Tuning a minibinder against a Leifsonia GntR-family transcriptional regulator

Target sequence: MLLRDIVRDQLRDAILDGTFAPGELLRDAELAEWLEISRTPLREAINDLARIGLIETSPNRYTRVATRKTSRIVPAMRTLAVLHGGAVLMAVPHLSAETSEELQRSCTHLAAAFRAGDAARVRDTFMPFFSAFADHTSNDVYRHLALDDLDGLYFQVPIEELVRALDASSARSLARAADELVDAIARADASAARDAAEAMHTRMVPAL

Starting binder, 67 residues: LEEELEEIRRAFERALERGSGDTAELRRIQDRFFRLLRRARVEDPEVYYRVGRLFFEFFKFWRRARR

The two are predicted to dock like this:
């Protein structure tokens, strides 16, 4: 395990959890000095995160946490729908009984959070829930191609704000999709699970 | 690893209470964060993610404290 990988993962996580805010300047010299590392592993970590859309660099001007763009929200959410739906499709038939029950419980809590309009709870649980399916697919090609880019897509989607903007009808529709996913997981119905999973993403954003 | 994270968190909280720490104290806290981060990444993913969140809060505090 390389020092670059440790620094990359810590920066990634700090960006995703908001410790470093969108658009916040990251001063390479300060980070390198503070972490007692050379510029090479730090720059490599920063370049990795720039590739997946979490950091923006401009030579001789700045390194910063990526900004969020309103025009990217719907495309990012619909891409997440396809990628998470695919992970759900591949994983559902092969879940252990223990993992299946755990995911059903998590999804039941999500359904309740949507129904209650609990935007903070949806923000905290939505992406980790779907990431678990990606982790449980045995498809190494999918994981190689998609896992890092899921983080960049997730970063562009302000889940809490989207949930706060939902009217009661939309919130109930999302809760119903979550209930359908719980049932599909319990039955090991991969196609129904994918369809419900995709609906849980697309019903948060306008139709295109 | 949980116990070490708690010890580091308490040391960080004491530095916060003073509003600034001396450079040697803050460097010792930094060294402990880095060592714990490397261990936890291998041994305990949950501790790894929690120490990471605290680590970058400490870094931002350190930047302000040097002013």
């Amino acid at each position: 395990m390389l020092l670059r990988d440790i620094v990359r993962d810590q920066l990634r996580d700090a960006i995703l959890d908001g410790t470093f805010a969108p658009g916040e300047l990251l001063r390479d010299a300060e980070l390198a000095e503070w972490l007692e590392i050379s510029r090479t592993p730090l720059r490599e970590a920063i370049n990795d995160l720039a590739r997946i859309g979490l950091i923006e660099t401009s030579p001789n001007r700045y390194t910063r946490v990526a900004t969020r763009k309103t025009s990217r929200i719907v495309p990012a959410m619909r891409t997440l729908a396809v990628l998470h739906g695919g992970a759900v499709l591949m994983a559902v038939p092969h879940l252990s009984a223990e993992t299946s029950e755990e995911l059903q419980r998590s999804c039941t809590h999500l359904a309740a959070a949507f129904r209650a309009g609990d935007a903070a709870r949806v923000r905290d649980t939505f992406m980790p829930f779907f990431s678990a399916f990606a982790d449980h697919t045995s498809n190494d090609v999918y994981r190689h191609l998609a896992l890092d880019d899921l983080d960049g897509l997730y970063f562009q989607v302000p889940i809490e704000e989207l949930v706060r903007a939902l009217d009661a009808s939309s919130a109930r529709s999302l809760a119903r999709a979550a209930d359908e996913l719980v049932d599909a997981i319990a039955r090991a119905d991969a196609s129904a699970a994918r369809d419900a999973a995709e609906a849980m993403h697309t019903r948060m954003v306008p139709a295109l | 690893l949980e116990e070490e994270l708690e010890e580091i968190r308490r040391a960080f909280e004491r530095a916060l209470e003073r509003g600034s720490g001396d450079t040697a104290e803050l460097r010792r806290i930094q060294d402990r964060f880095f060592r714990l981060l490397r261990r936890a990444r291998v041994e305990d993913p949950e501790v790894y993610y929690r120490v990471g969140r605290l680590f970058f809060e400490f870094f931002k505090f350190w930047r302000r404290a040097r002013r």

The site is a largely helical patch of the target, where hydrophobic Phe20, Leu31, Trp34 and Leu35 lie among Gln10 and the acidic Asp13, Asp17, Glu24, Glu30 and Glu36. The binder initially meets it mainly through helix 3. All structures and binding outcomes here are computed, and none has been measured. Each variant is compared with its parent, the best design so far.

1. Arg53Val decreases predicted affinity. In the parent, this helix 3 arginine forms a salt bridge with target Asp17, and the variant has no reliable pose. Valine is short and uncharged, so losing that pairing is a likely cause.

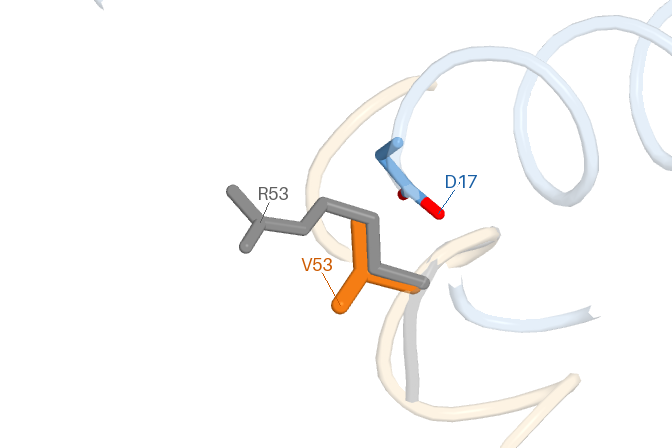
Arg53Val laid onto the parent's pose near target Asp17, with the old side chain gray, the new one orange and target residues blue. Dashes in these pictures mark polar contacts in a single prediction; the description keeps to bonds found in a majority of the models.

2. Tyr48Asp, Tyr49Arg and Phe59Arg, all in helix 3, give a poorer predicted binder. The original rings respectively graze target Ile6 and Gln10, rest on Asp13 and lean against Trp34. With charges in their place, the binder cannot be docked with confidence. Lost packing is plausible, though no single swap can be blamed.

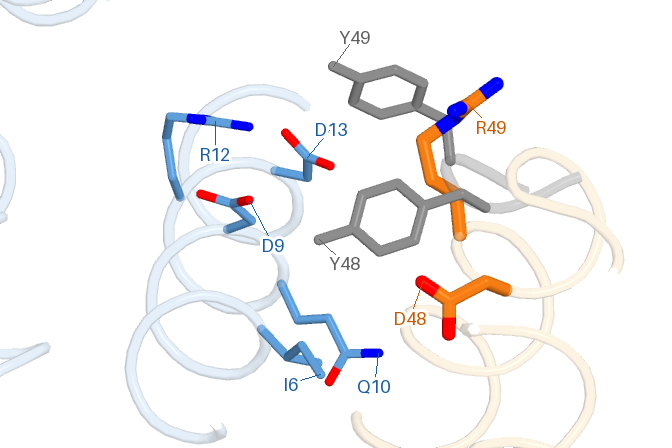
Tyr48Asp and Tyr49Arg near target Ile6, Gln10 and Asp13.

3. Arg38Lys with Phe55Arg leaves predicted binding about the same. Position 38, in helix 2, has no lasting contact either way. In helix 3, Arg55 keeps the phenylalanine's packing on target Leu35 and adds hydrogen bonds to Gln10 and Trp34. Other binder phenylalanines gain packing, but Arg63 loses its salt bridge to target Glu30, so the changes may cancel.

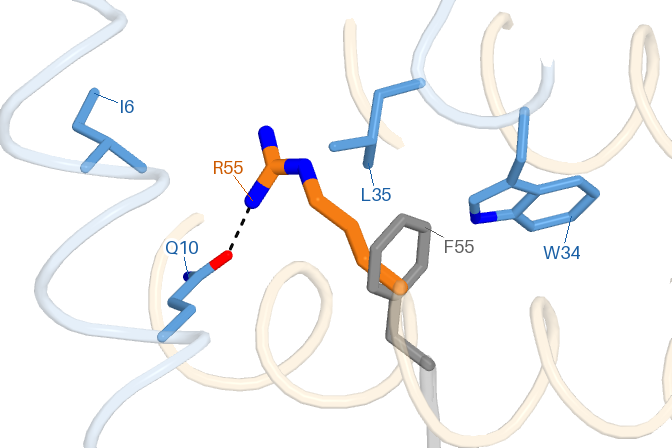
Phe55Arg beside target Gln10, Trp34 and Leu35.

4. Phe59Glu and Lys60Glu are predicted to diminish binding, and leave the pose uncertain. Phe59 packs against target Trp34, while Lys60 touches Phe20, bonds to the Thr19 backbone and pairs with Glu24. Placing glutamates on this acidic surface probably adds repulsion while removing those interactions.

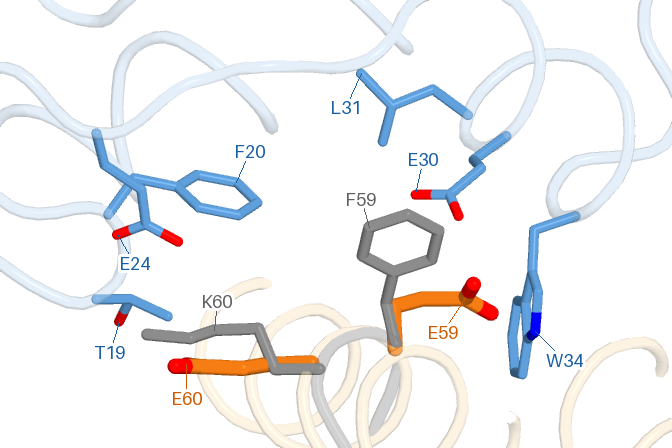
Phe59Glu and Lys60Glu laid onto the parent's pose near target Phe20, Glu24 and Trp34.

5. With Leu37Glu and Arg38Lys in helix 2, predicted binding is weaker. Neither original residue touches the target steadily and the variant has no dependable pose, so contacts offer no explanation. Lys38 was tolerated in variant 3, which tentatively points to the added negative charge.

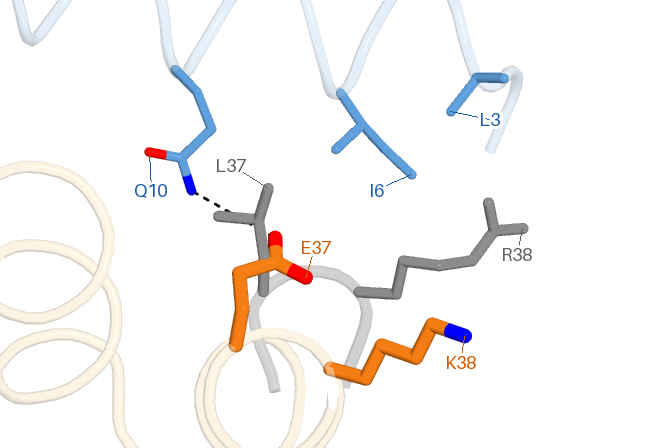
Leu37Glu and Arg38Lys with target Leu3, Ile6 and Gln10.

6. Glu43Gln with Glu57Gln increases predicted affinity. Position 43, in helix 2, stays clear of the target, and position 57, in helix 3, only brushes Thr19 before and after. These contacts do not explain the gain, but shedding negative charge may ease the approach to an acidic site. Both swaps are carried forward, and the new parent's model also has helix 2 lying against the target around Glu36.

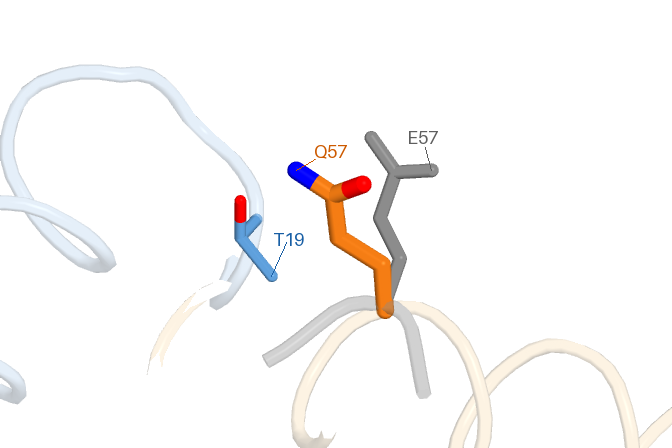
Glu57Gln beside target Thr19.

7. Phe34Lys and Leu37His, both in helix 2, make a poorer predicted binder. Lys34 gives up the ring's packing on target Trp34 but forms a salt bridge with Glu36. His37 stays on target Leu35 and bonds to its backbone. However, binder Arg38 loses its packing on Glu36, and Arg41 and Tyr48 lose their hydrogen bonds to the target backbone. The new polar contacts may not repay those losses.

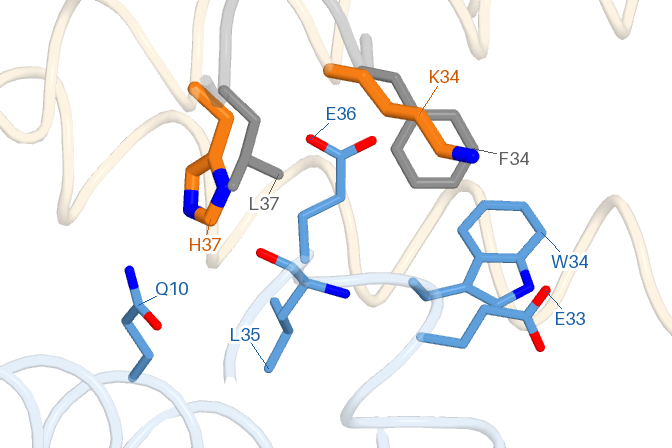
Phe34Lys and Leu37His near target Trp34, Leu35 and Glu36.

8. Lys60His is predicted to diminish binding. Histidine still touches and hydrogen-bonds to target Glu24, but the salt bridge, the bond to the Thr19 backbone and the packing on Thr19 and Phe20 all disappear. Extra packing by binder Phe59 does not compensate. The position seems to need lysine's reach and positive charge.

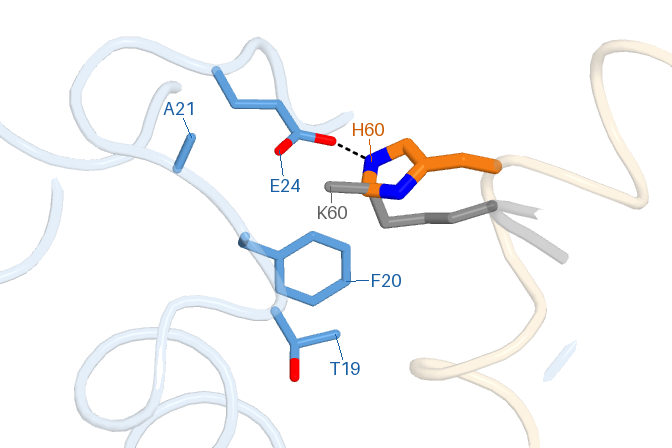
Lys60His beside target Thr19, Phe20 and Glu24.

9. With Leu37Tyr, Arg38Met and Arg53Ala, predicted affinity decreases sharply and no trustworthy pose emerges. In the parent, Leu37 rests on target Leu35, Arg38 pairs with Glu36, and Arg53 pairs with Asp13 and Asp17. Removing those salt bridges is a likely cause, in line with variant 1, though the bulkier tyrosine could contribute.

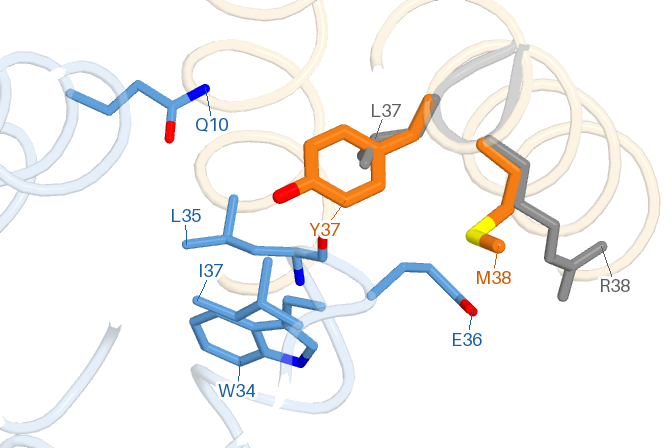
Leu37Tyr and Arg38Met laid onto the parent's pose near target Leu35 and Glu36.

10. Arg41Met alone makes predicted binding much weaker. This helix 2 arginine packs against target Leu3 and hydrogen-bonds to the Glu36 backbone, and the variant cannot be placed reliably. Methionine could supply packing, but its side chain donates no hydrogen bond, which suggests that the backbone contact matters.

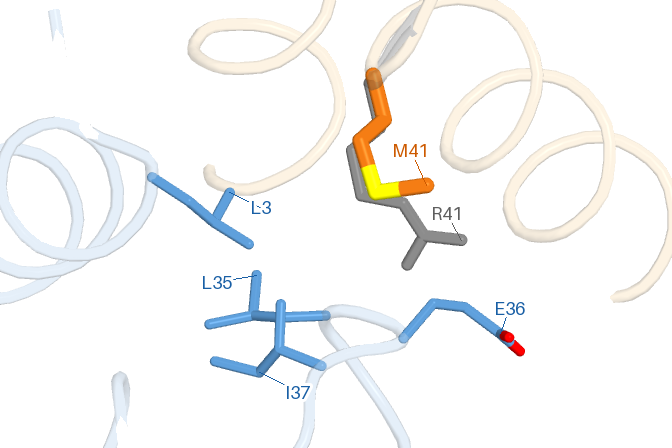
Arg41Met laid onto the parent's pose near target Leu3 and Glu36.

11. Phe34Lys, Arg41Gln and Phe56Leu together are predicted to boost binding. Lys34 leaves target Trp34, stays against Glu36 and pairs with Glu33. Gln41 preserves the arginine's contacts with Leu3 and the Glu36 backbone, suggesting that a donor matters more here than a charge. In helix 3, the smaller Leu56 keeps target Gln10, Phe20 and Leu35 but releases Leu11, Ala14 and Trp34, while binder Gln30 and Phe58 settle on Trp34. Credit cannot be divided, and all three swaps join the parent.

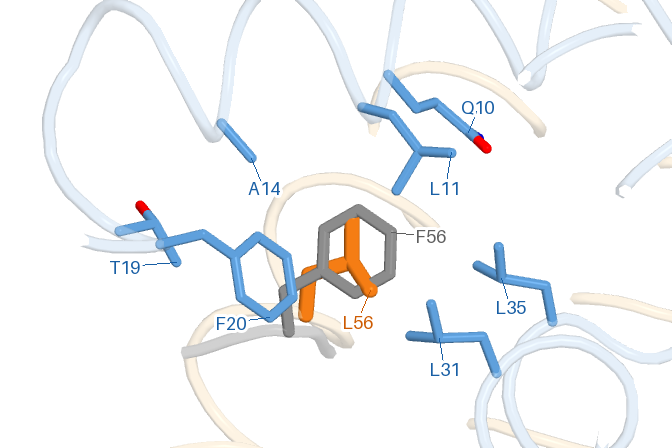
Phe56Leu among target Gln10, Phe20 and Leu35.

12. Gln41Ala with Tyr49Trp gives a far poorer predicted binder, with no credible pose. Alanine cannot reproduce Gln41's hydrogen bond to the target backbone. Tyr49 lies along target Ile6, Asp9 and Gln10 and bonds to Asp13, an arrangement that a larger ring with no hydroxyl may upset. Either swap could be responsible.

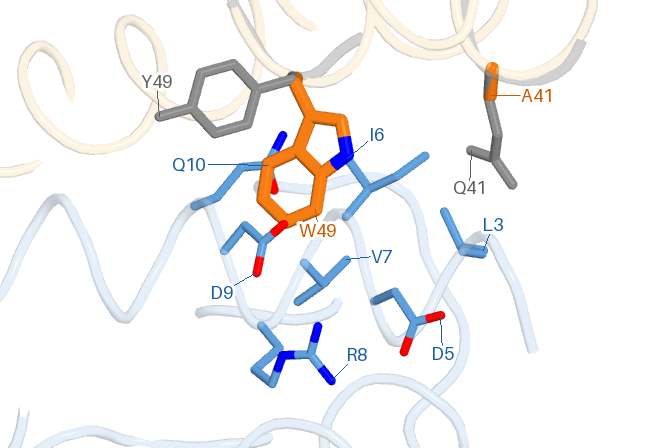
Gln41Ala and Tyr49Trp laid onto the parent's pose near target Leu3, Ile6, Asp9 and Gln10.

13. Phe55Arg with Arg64Ala decreases predicted affinity. Arg55 keeps the packing on target Trp34 and adds a bond to its backbone, while position 64, late in helix 3, has no stable contact either way. Binder Arg63 regains target Glu30, but Lys34 loses Glu33. The contacts give no clear cause, and as in variant 3, Arg55's extra hydrogen bonding comes with no net gain.

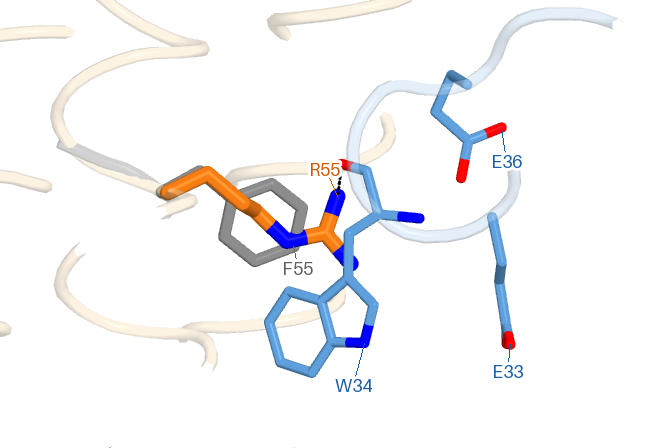
Phe55Arg near target Glu33, Trp34 and Glu36.

14. Predicted binding is weaker with Tyr48Leu. Leucine retains the packing on target Ile6 and the main-chain bond to Gln10, but loses Leu3 and the hydrogen bond to the Leu35 backbone. Binder Gln41, Tyr49 and Lys60 also shed some packing. Tyrosine's long ring and hydroxyl appear to tie the two target segments to the binder.

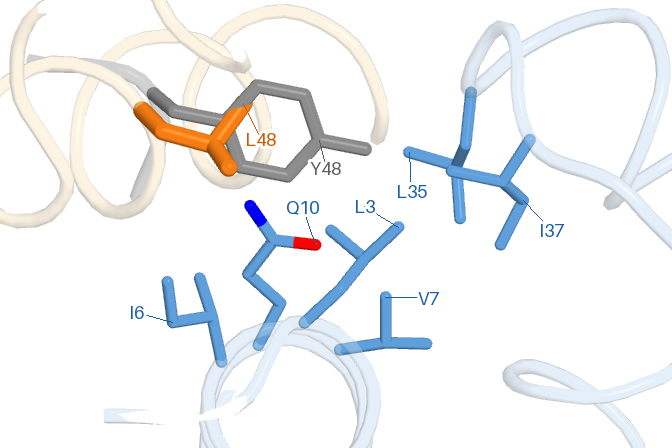
Tyr48Leu among target Leu3, Ile6, Gln10 and Leu35.

15. Tyr48Phe, Leu56Arg and Phe59Val are predicted to diminish binding greatly, and the pose becomes unreliable. Phe48 lacks the hydroxyl for bonding to the target backbone. Arg56 puts a charge where leucine meets target Phe20 and Leu35, and Val59 is much shorter than the ring that spans Phe20, Glu30, Leu31 and Trp34. Each is a plausible cost.

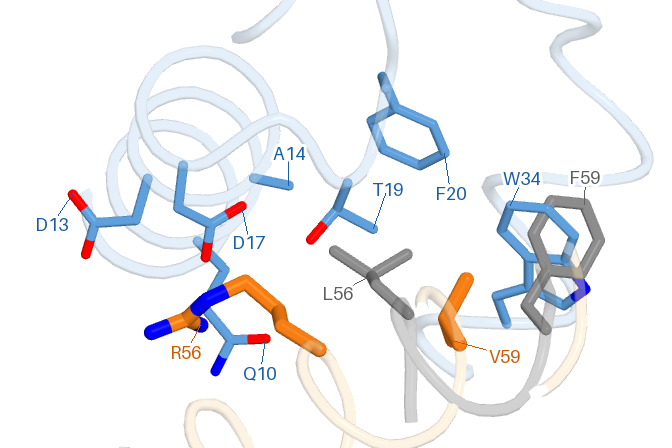
Leu56Arg and Phe59Val near target Gln10, Phe20 and Trp34.

16. With Phe59Met, predicted affinity increases, and the swap is kept. Of the ring's partners, methionine retains only target Trp34. Meanwhile, binder Leu56 gains Trp34, Arg63 pairs with target Glu30, and Lys34 bonds to the Glu33 backbone, although some packing by binder Gln30, Leu37 and Leu56 is lost. A flexible hydrophobic chain may let its neighbours settle more favorably.

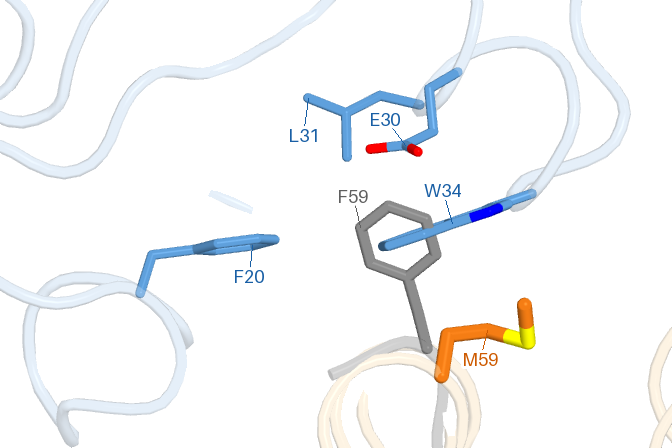
Phe59Met near target Phe20, Glu30, Leu31 and Trp34.

Variant 16 is the best design overall, carrying Phe34Lys, Arg41Gln, Glu43Gln, Phe56Leu, Glu57Gln and Phe59Met. It is a far better predicted binder than the starting design, and its interface is modelled with confidence.

Final binder: LEEELEEIRRAFERALERGSGDTAELRRIQDRFKRLLRRAQVQDPEVYYRVGRLFLQFMKFWRRARR

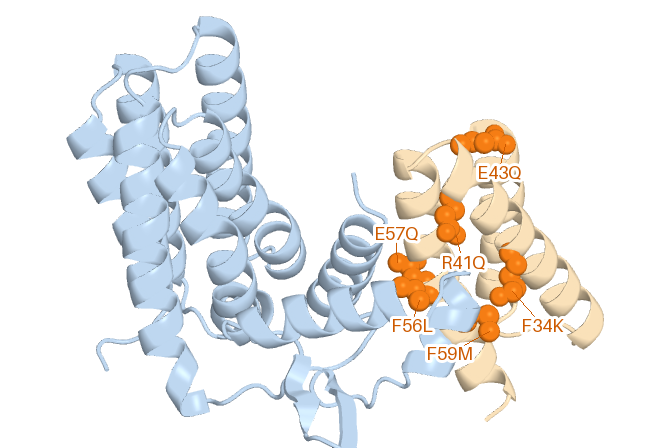
The final complex, with the target pale blue, the binder pale orange and side chains that differ from the start as orange spheres.

The predictions favor a hydrophobic centre ringed by positive charges and hydrogen-bond donors. Binder Phe55, Leu56 and Met59 cover target Trp34, with Leu56 also reaching Phe20 and Leu35, and position 59 does better with methionine than with a ring. Around them, long basic side chains meet the target's acids: Arg53 with Asp17, Lys60 with Glu24, Arg63 with Glu30, and Lys34 and Arg38 with Glu36. Of these, only positions 53 and 60 were tested singly.

The models also favor donors aimed at the target backbone, namely glutamine or arginine at binder position 41 for Glu36 and tyrosine at 48 for Leu35, with Tyr49 bonding to the side chain of target Asp13. They argue against removing these donors, shortening or neutralizing the basic residues at 53 and 60, or adding acids near the site. Charges in place of the central hydrophobic residues bring no predicted gain, though they were tried only alongside other swaps.